Researcher: The target is phosphoribosyl-AMP cyclohydrolase from Actinomycetota, an enzyme of histidine biosynthesis. The site spans helix, strand and loop residues, and the binder is a nanobody.

Target: MALDPELTAQLKRNDDGLFAAVAQERSTGQVLMVAWMDDAALERTLATRRATYYSRSRQEYWVKGETSGHTQYVHDARLDCDGDTILLVVDQVGAACHTGNHSCFDTPSLSFEIDDGQTREEQAQARPGAAGAASS

Starting nanobody: EVQLVESGGGLVKPGGSLRLSCAASGFTVGDDSMAWFRQAPGKEREFVSKIRSYGYITYADSVKGRFTISRDNAKNSLYLQMNSLRAEDTAVYYCARYDFTPRSVTKIWGQGTLVTVSS

Modelled complex:
């Protein structure tokens, strides 16, 4: 089954004919993983509601969970405003990540230079040597 | 019902050329993703080249610059032009089409055509 011509005209593909796909868990809103698609992968995803991706390293298509049973049933799919990314809203069975984690982003946080919740004014006052003249 | 039939293999000297053909039946080649693989004696089947939607083409590093994949929709056929052949190109060459089912992606293979590169 072919993709809608209007959709194919909007898709923005990289030099390898690929675009990104973000899988978001429907029940929690959690981002589960990011993967690649081409037109054939998207066509099958839309036709079957089974998330289908393209592996750059293996040069192969794969249906999420076909081996592990950790499937992604697709409730909704949207093209982003730039046309280069597809959002898949999915019901995830088990772990989305090959590491066994529910999300591929279940990893240690990166370090920030400033604490969460600082305001612009607080950030300005925290700088060494700031004259403290801002308020009052 | 879906069939892929390779032809054009044979014996050729190093530095020579061959053109492989893959005639498709039971489907239209069109813009479908199709590929060539090869299997040398005692080795696993390896990727050679792929053509995908909108004509995106990928080659294995070992064949870049020497092999050219193409297709002809009027003849419903896939081709592999092989130039500057080397002894290590000796293999059975397979045409493949990706077969998408709701739960998996598999390949439909042809029977293969033998290419022998020898003095």
């Amino acid at each position: 089954m072919a993709l809608d011509p209007e959709l194919t005209a909007q898709l923005k593909r990289n030099d390898d004919g690929l675009f990104a796909a973000v899988a978001q868990e429907r029940s929690t809103g959690q981002v589960l993983m990011v993967a690649w698609m081409d037109d054939a992968a998207l066509e099958r995803t839309l036709a079957t509601r089974r998330a289908t991706y393209y592996s750059r390293s293996r040069q192969e298509y794969w249906v999420k969970g076909e081996t592990s049973g950790h499937t992604q049933y697709v409730h909704d799919a949207r093209l982003d405003c730039d046309g280069d990314t597809i959002l898949l809203v999915v019901d995830q069975v088990g772990a989305a990540c090959h590491t066994g984690n529910h999300s591929c982003f279940d990893t240690p946080s990166l370090s920030f230079e400033i604490d969460d919740g600082q305001t612009r004014e607080e950030q300005a006052q925290a700088r060494p040597g700031a004259a403290g003249a801002a308020s009052s | 019902e879906v069939q892929l039939v390779e032809s054009g293999g044979g014996l050729v000297k190093p530095g020579g050329s061959l053109r492989l053909s893959c005639a498709a039946s039971g489907f239209t080649v069109g813009d479908d993703s199709m590929a060539w693989f090869r299997q040398a004696p005692g080795k696993e089947r390896e990727f050679v080249s792929k053509i995908r939607s909108y004509g995106y083409i990928t080659y294995a590093d070992s064949v870049k610059g020497r092999f050219t994949i193409s297709r002809d929709n009027a003849k419903n056929s896939l081709y592999l032009q092989m130039n500057s052949l080397r002894a290590e190109d000796t293999a059975v060459y397979y045409c493949a089409r990706y077969d998408f089912t709701p739960r998996s992606v598999t390949k439909i293979w042809g029977q293969g055509t033998l290419v022998t590169v020898s003095s």

How do they meet?

Modeller: Structures and outcomes are computed, not measured, with each mutation judged by its predicted interface. Numbering is sequential along each chain. The nanobody's CDR2 loop lies against target Arg13 to Gly17, Asp38, Asp39, Tyr54 and Gln59, while CDR1 and CDR3 gather around target Tyr61.

Researcher: What does binder Lys107 to Asn do?

Modeller: The modelled interface deteriorates sharply. Lys107, in CDR3, forms a salt bridge with target Glu60, and the variant has no reliable pose. Neutral Asn probably cannot replace that charge pairing.

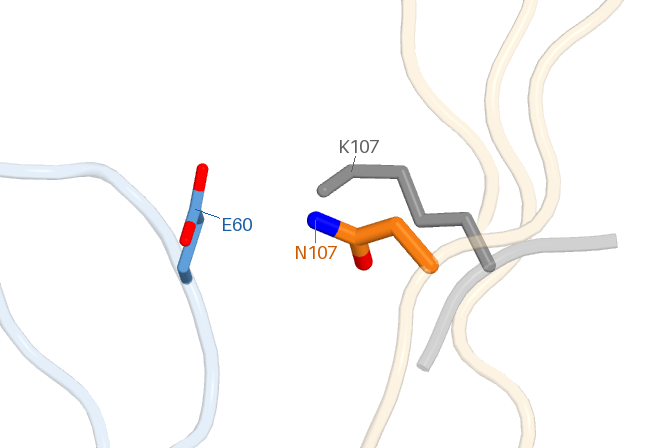
Lys107 to Asn beside target Glu60, with the old side chain gray, the new orange and target residues blue. Here and below, any dashes link polar atoms that lie close in one sampled model; the text goes by what most predictions agree on, which may be fewer bonds.

Researcher: And Pro102 to Thr, also in CDR3?

Modeller: It is favored by the calculation and becomes the running best. Pro102 only grazes target Thr48, Arg50 and Val63, whereas Thr102 and its neighbor Arg103 gain backbone hydrogen bonds to target Arg44. Removing proline's ring may let the backbone settle differently.

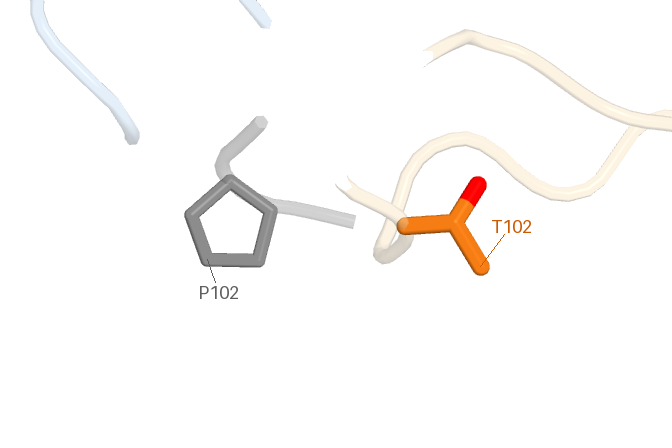
Pro102 to Thr, with the old binder laid onto the new pose.

Researcher: What about Thr102 to Glu with Val105 to Trp?

Modeller: The pair is predicted to be strongly deleterious. Thr102's backbone bonds to target Arg44, and Val105 rests against target Arg44 and Tyr61; the variant cannot be placed with confidence. Tryptophan may be too bulky, but the trial isolates neither mutation.

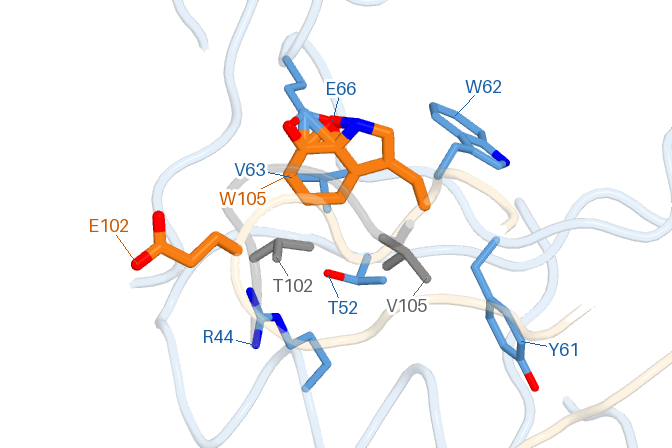
Thr102 to Glu and Val105 to Trp, with target Arg44, Tyr61 and Val63.

Researcher: How does Thr102 to Tyr fare alone?

Modeller: It underperforms the running best in silico. Tyr102 touches and hydrogen-bonds to target Arg50 but gives up the backbone bond to target Arg44, apparently a poor exchange.

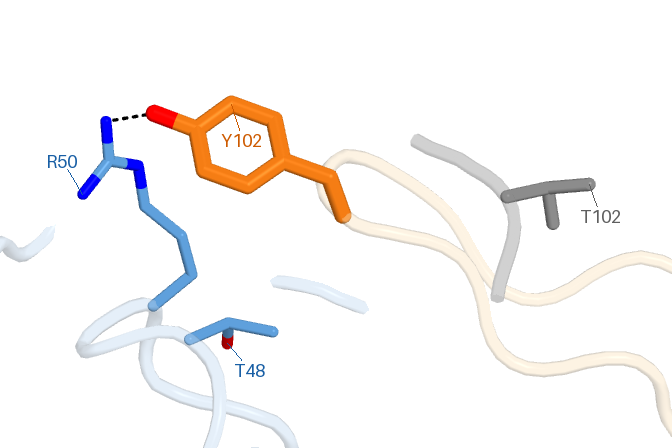
Thr102 to Tyr near target Thr48 and Arg50, with the old binder laid onto the new pose.

Researcher: And Phe100 to Gly with Ser104 to Arg?

Modeller: That is expected to hurt badly. Phe100 nestles against target Ala40, Arg44 and Tyr61, while Ser104 hardly reaches the target. No dependable pose emerges afterward. Losing the aromatic ring is a plausible cause, though Arg104 may contribute.

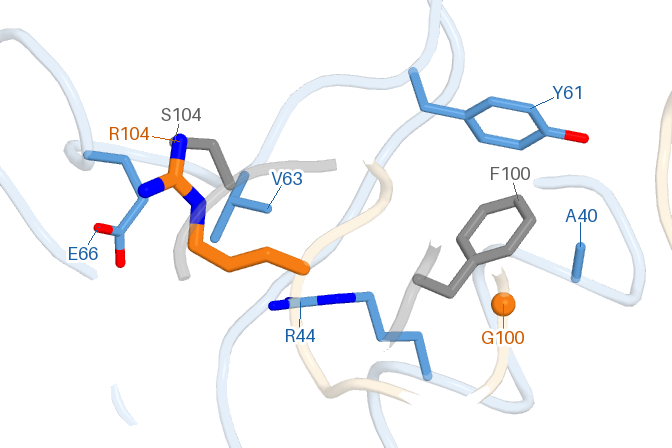
Phe100 to Gly and Ser104 to Arg, laid onto the earlier pose, with target Ala40, Arg44, Tyr61 and Glu66.

Researcher: In CDR2, what comes of Ser53 to Arg?

Modeller: The modelled interface improves, and Arg53 joins Thr102 in the running best. Serine has no steady partner, whereas arginine forms a salt bridge with target Glu43. Its length and positive charge seem to suit this acidic stretch of helix.

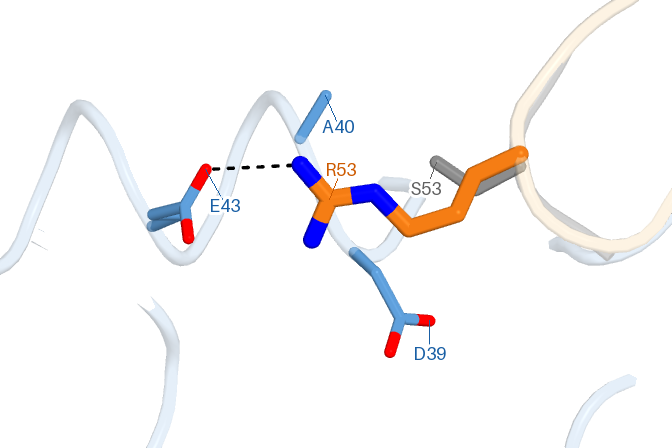
Ser53 to Arg, with target Asp39, Ala40 and Glu43.

Researcher: What about Thr102 to Asp with Val105 to Leu?

Modeller: The calculation disfavors them. Asp102 keeps the backbone bond to target Arg44, and Leu105 adds contacts with target Val63 and Glu66. Elsewhere, binder Lys50 trades its hydrogen bond to target Tyr54 for a salt bridge with target Glu60. These contacts do not readily explain the decline.

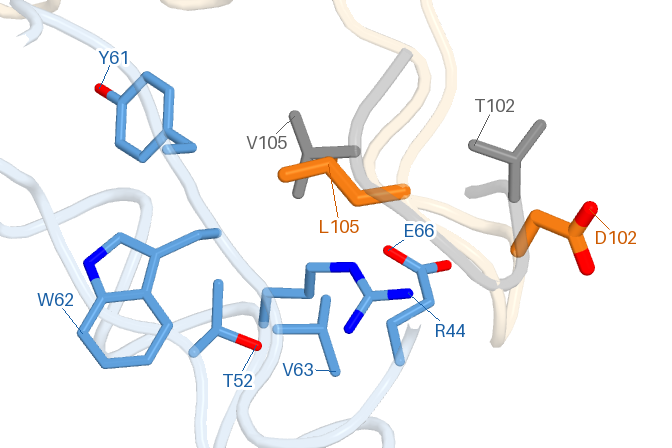
Thr102 to Asp and Val105 to Leu, with target Arg44, Tyr61, Val63 and Glu66.

Researcher: And binder Arg53 to His with Tyr54 to Asp?

Modeller: This variant underperforms severely in silico. His53 offers target Glu43 a hydrogen bond in place of the salt bridge. Binder Tyr54 touches and hydrogen-bonds to target Asp39, whereas Asp54 puts a like charge beside it. Both mutations plausibly spoil the match to this acidic patch.

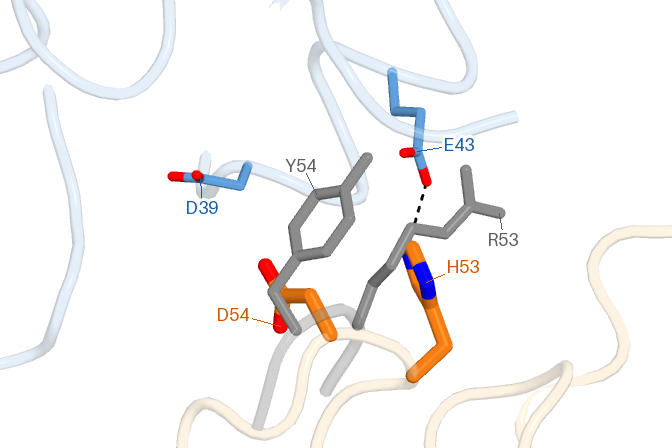
Arg53 to His and Tyr54 to Asp near target Asp39 and Glu43, with the old binder laid onto the new pose.

Researcher: What does Ser104 to Gln do in CDR3?

Modeller: It is predicted to be neutral, so serine stays. Serine only skims the surface, while glutamine lies against target Val63 and Glu66 and hydrogen-bonds to the Val63 backbone. Added contact need not bring a benefit.

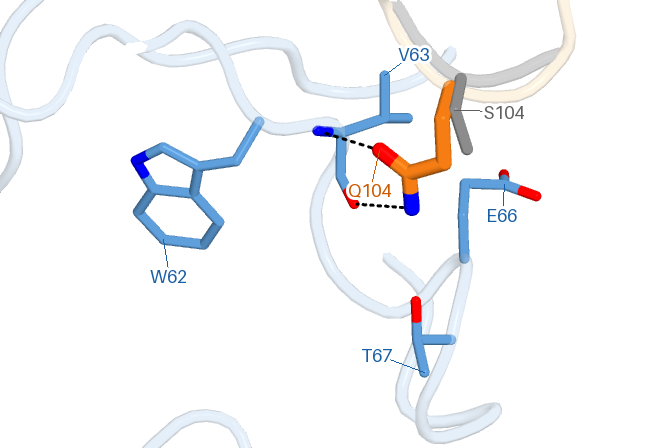
Ser104 to Gln, with target Val63 and Glu66.

Researcher: How about Lys50 to Asn with Thr58 to Ser, in CDR2?

Modeller: Together they outperform the running best in silico, and both are carried forward. Asn50 keeps the hydrogen bond to target Tyr54, and Ser58 the one to target Gln59. Lys50's bond to the Gln59 backbone disappears, and binder Tyr98 takes it up, leaving target Glu60. Smaller polar residues may fit this strand better, but neither earns the credit alone.

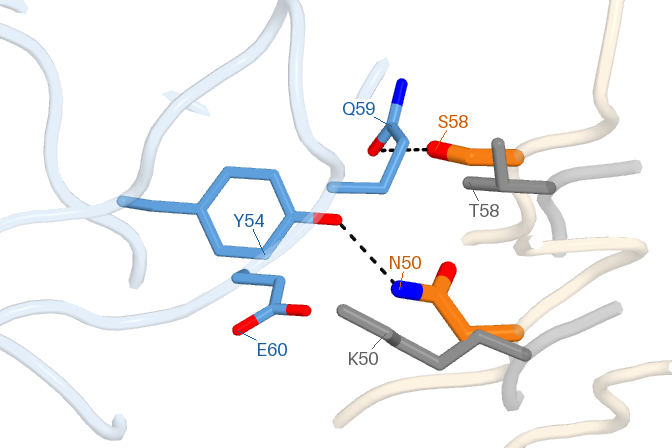
Lys50 to Asn and Thr58 to Ser, with target Tyr54, Gln59 and Glu60.

Researcher: And Tyr56 to Gln, in the same loop?

Modeller: It is heavily disfavored by the calculation. Tyr56 covers target Arg13, Asp15, Asp16 and Gly17, while glutamine touches only Gly17. That target loop appears to need a broad, flat partner.

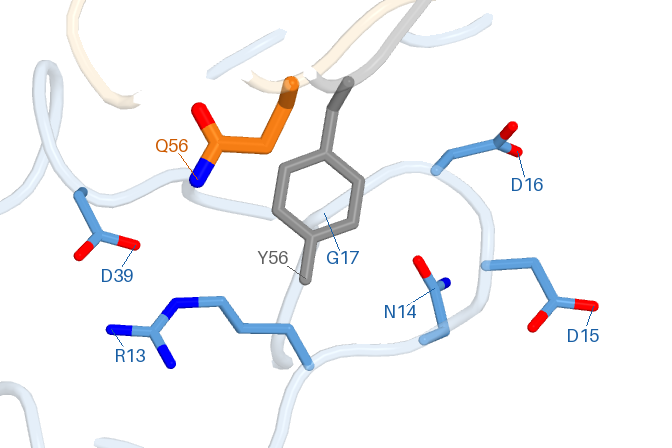
Tyr56 to Gln, with target Arg13 through Gly17 and Asp39.

Researcher: What happens with Arg103 to Thr in CDR3?

Modeller: The modelled interface rates about the same, and arginine stays. Threonine loses the packing and salt bridge with target Glu66 but keeps the backbone bond to target Arg44, suggesting that the side chain matters little here.

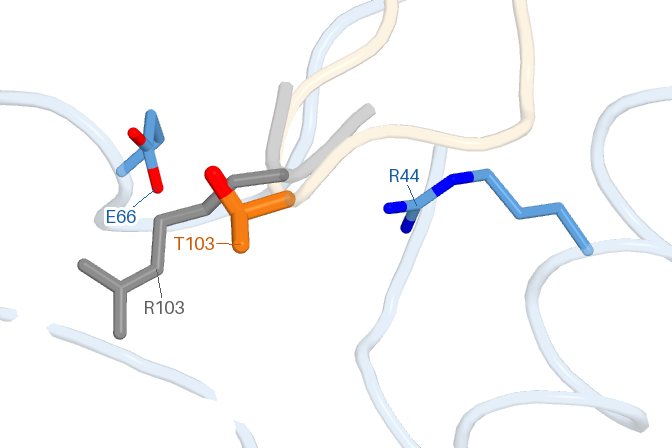
Arg103 to Thr, with target Arg44 and Glu66.

Researcher: And Tyr98 to His with Val105 to Ile, both in CDR3?

Modeller: They are expected to hurt. His98 still touches target Tyr61 but lacks the bond to the target's Gln59 backbone. Ile105 extends its packing from target Tyr61 to Arg44 and Val63, while binder Ser33 loses its hydrogen bond to Tyr61. The lost bonds may outweigh the extra packing.

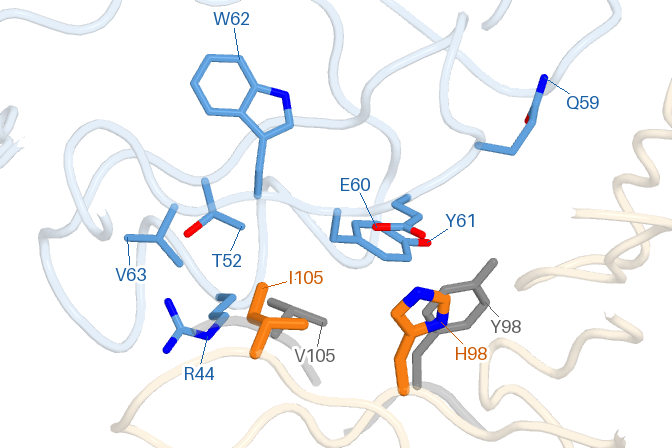
Tyr98 to His and Val105 to Ile, with target Arg44, Gln59, Tyr61 and Val63.

Researcher: In CDR1, what about Ser33 to Met?

Modeller: The modelled interface deteriorates. Methionine replaces serine's hydrogen bond to target Tyr61 with packing against Ala40 and Tyr61, and binder Tyr98 loses its bond to target Gln59. A small hydroxyl side chain seems the better fit.

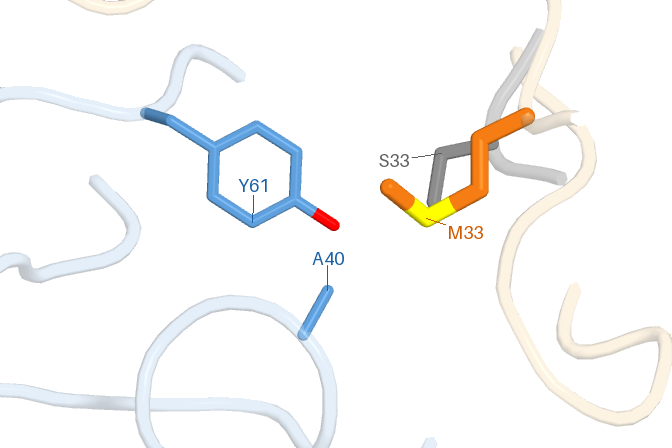
Ser33 to Met, with target Ala40 and Tyr61.

Researcher: How does Tyr98 to Leu fare?

Modeller: It is predicted to be highly deleterious. Leucine still meets target Tyr61 but has no hydroxyl for the Gln59 backbone, and binder Ser33 again loses its bond to Tyr61. Tyrosine probably both anchors the strand and positions its neighbors.

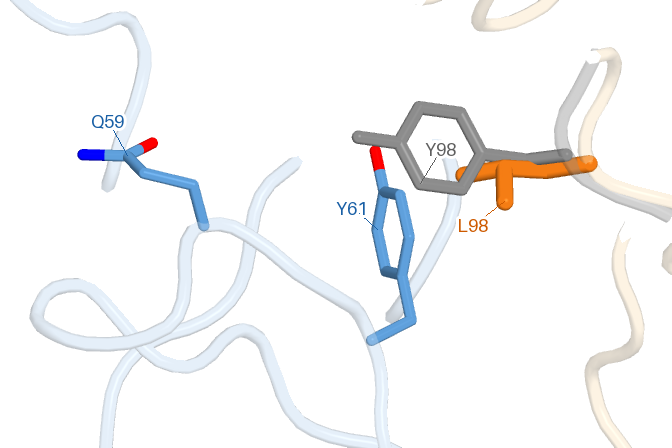
Tyr98 to Leu, with target Gln59 and Tyr61.

Researcher: Which variant ranks highest overall?

Modeller: The one combining Lys50 to Asn, Ser53 to Arg, Thr58 to Ser and Pro102 to Thr. It far outperforms the start in silico, and its interface is predicted with confidence.

Final nanobody: EVQLVESGGGLVKPGGSLRLSCAASGFTVGDDSMAWFRQAPGKEREFVSNIRRYGYISYADSVKGRFTISRDNAKNSLYLQMNSLRAEDTAVYYCARYDFTTRSVTKIWGQGTLVTVSS

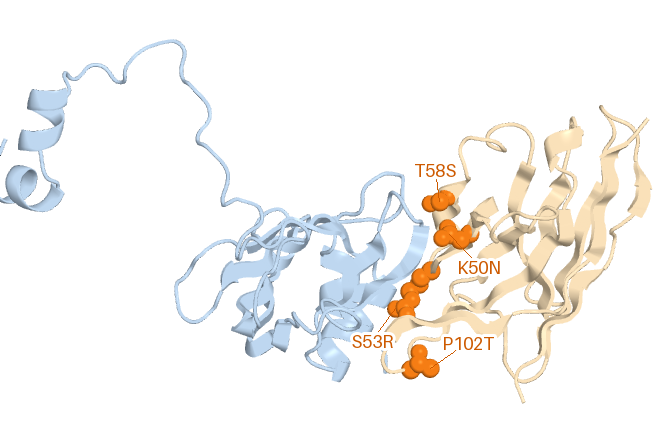
The final complex, with the target pale blue, the binder pale orange and side chains that differ from the start as orange spheres.

Researcher: What does this target want from a binder?

Modeller: The predictions favor aromatic anchors: binder Tyr56 over the target's Arg13 to Gly17 loop, and Tyr98, probably with Phe100, against target Tyr61. They favor positive side chains facing acidic ones, with Arg53 at target Glu43 and Lys107 at target Glu60. Binder Arg52 likewise pairs with target Asp38, though no trial tests it.

Compact polar residues are preferred at binder positions 33 and 102, and jointly at 50 and 58, while 103 and 104 tolerate the substitutions tried singly. The predictions argue against stripping the aromatic rings or placing proline or tyrosine at 102. On the evidence of paired mutations only, they also discourage enlarging binder Val105 or setting an acidic residue beside target Asp39.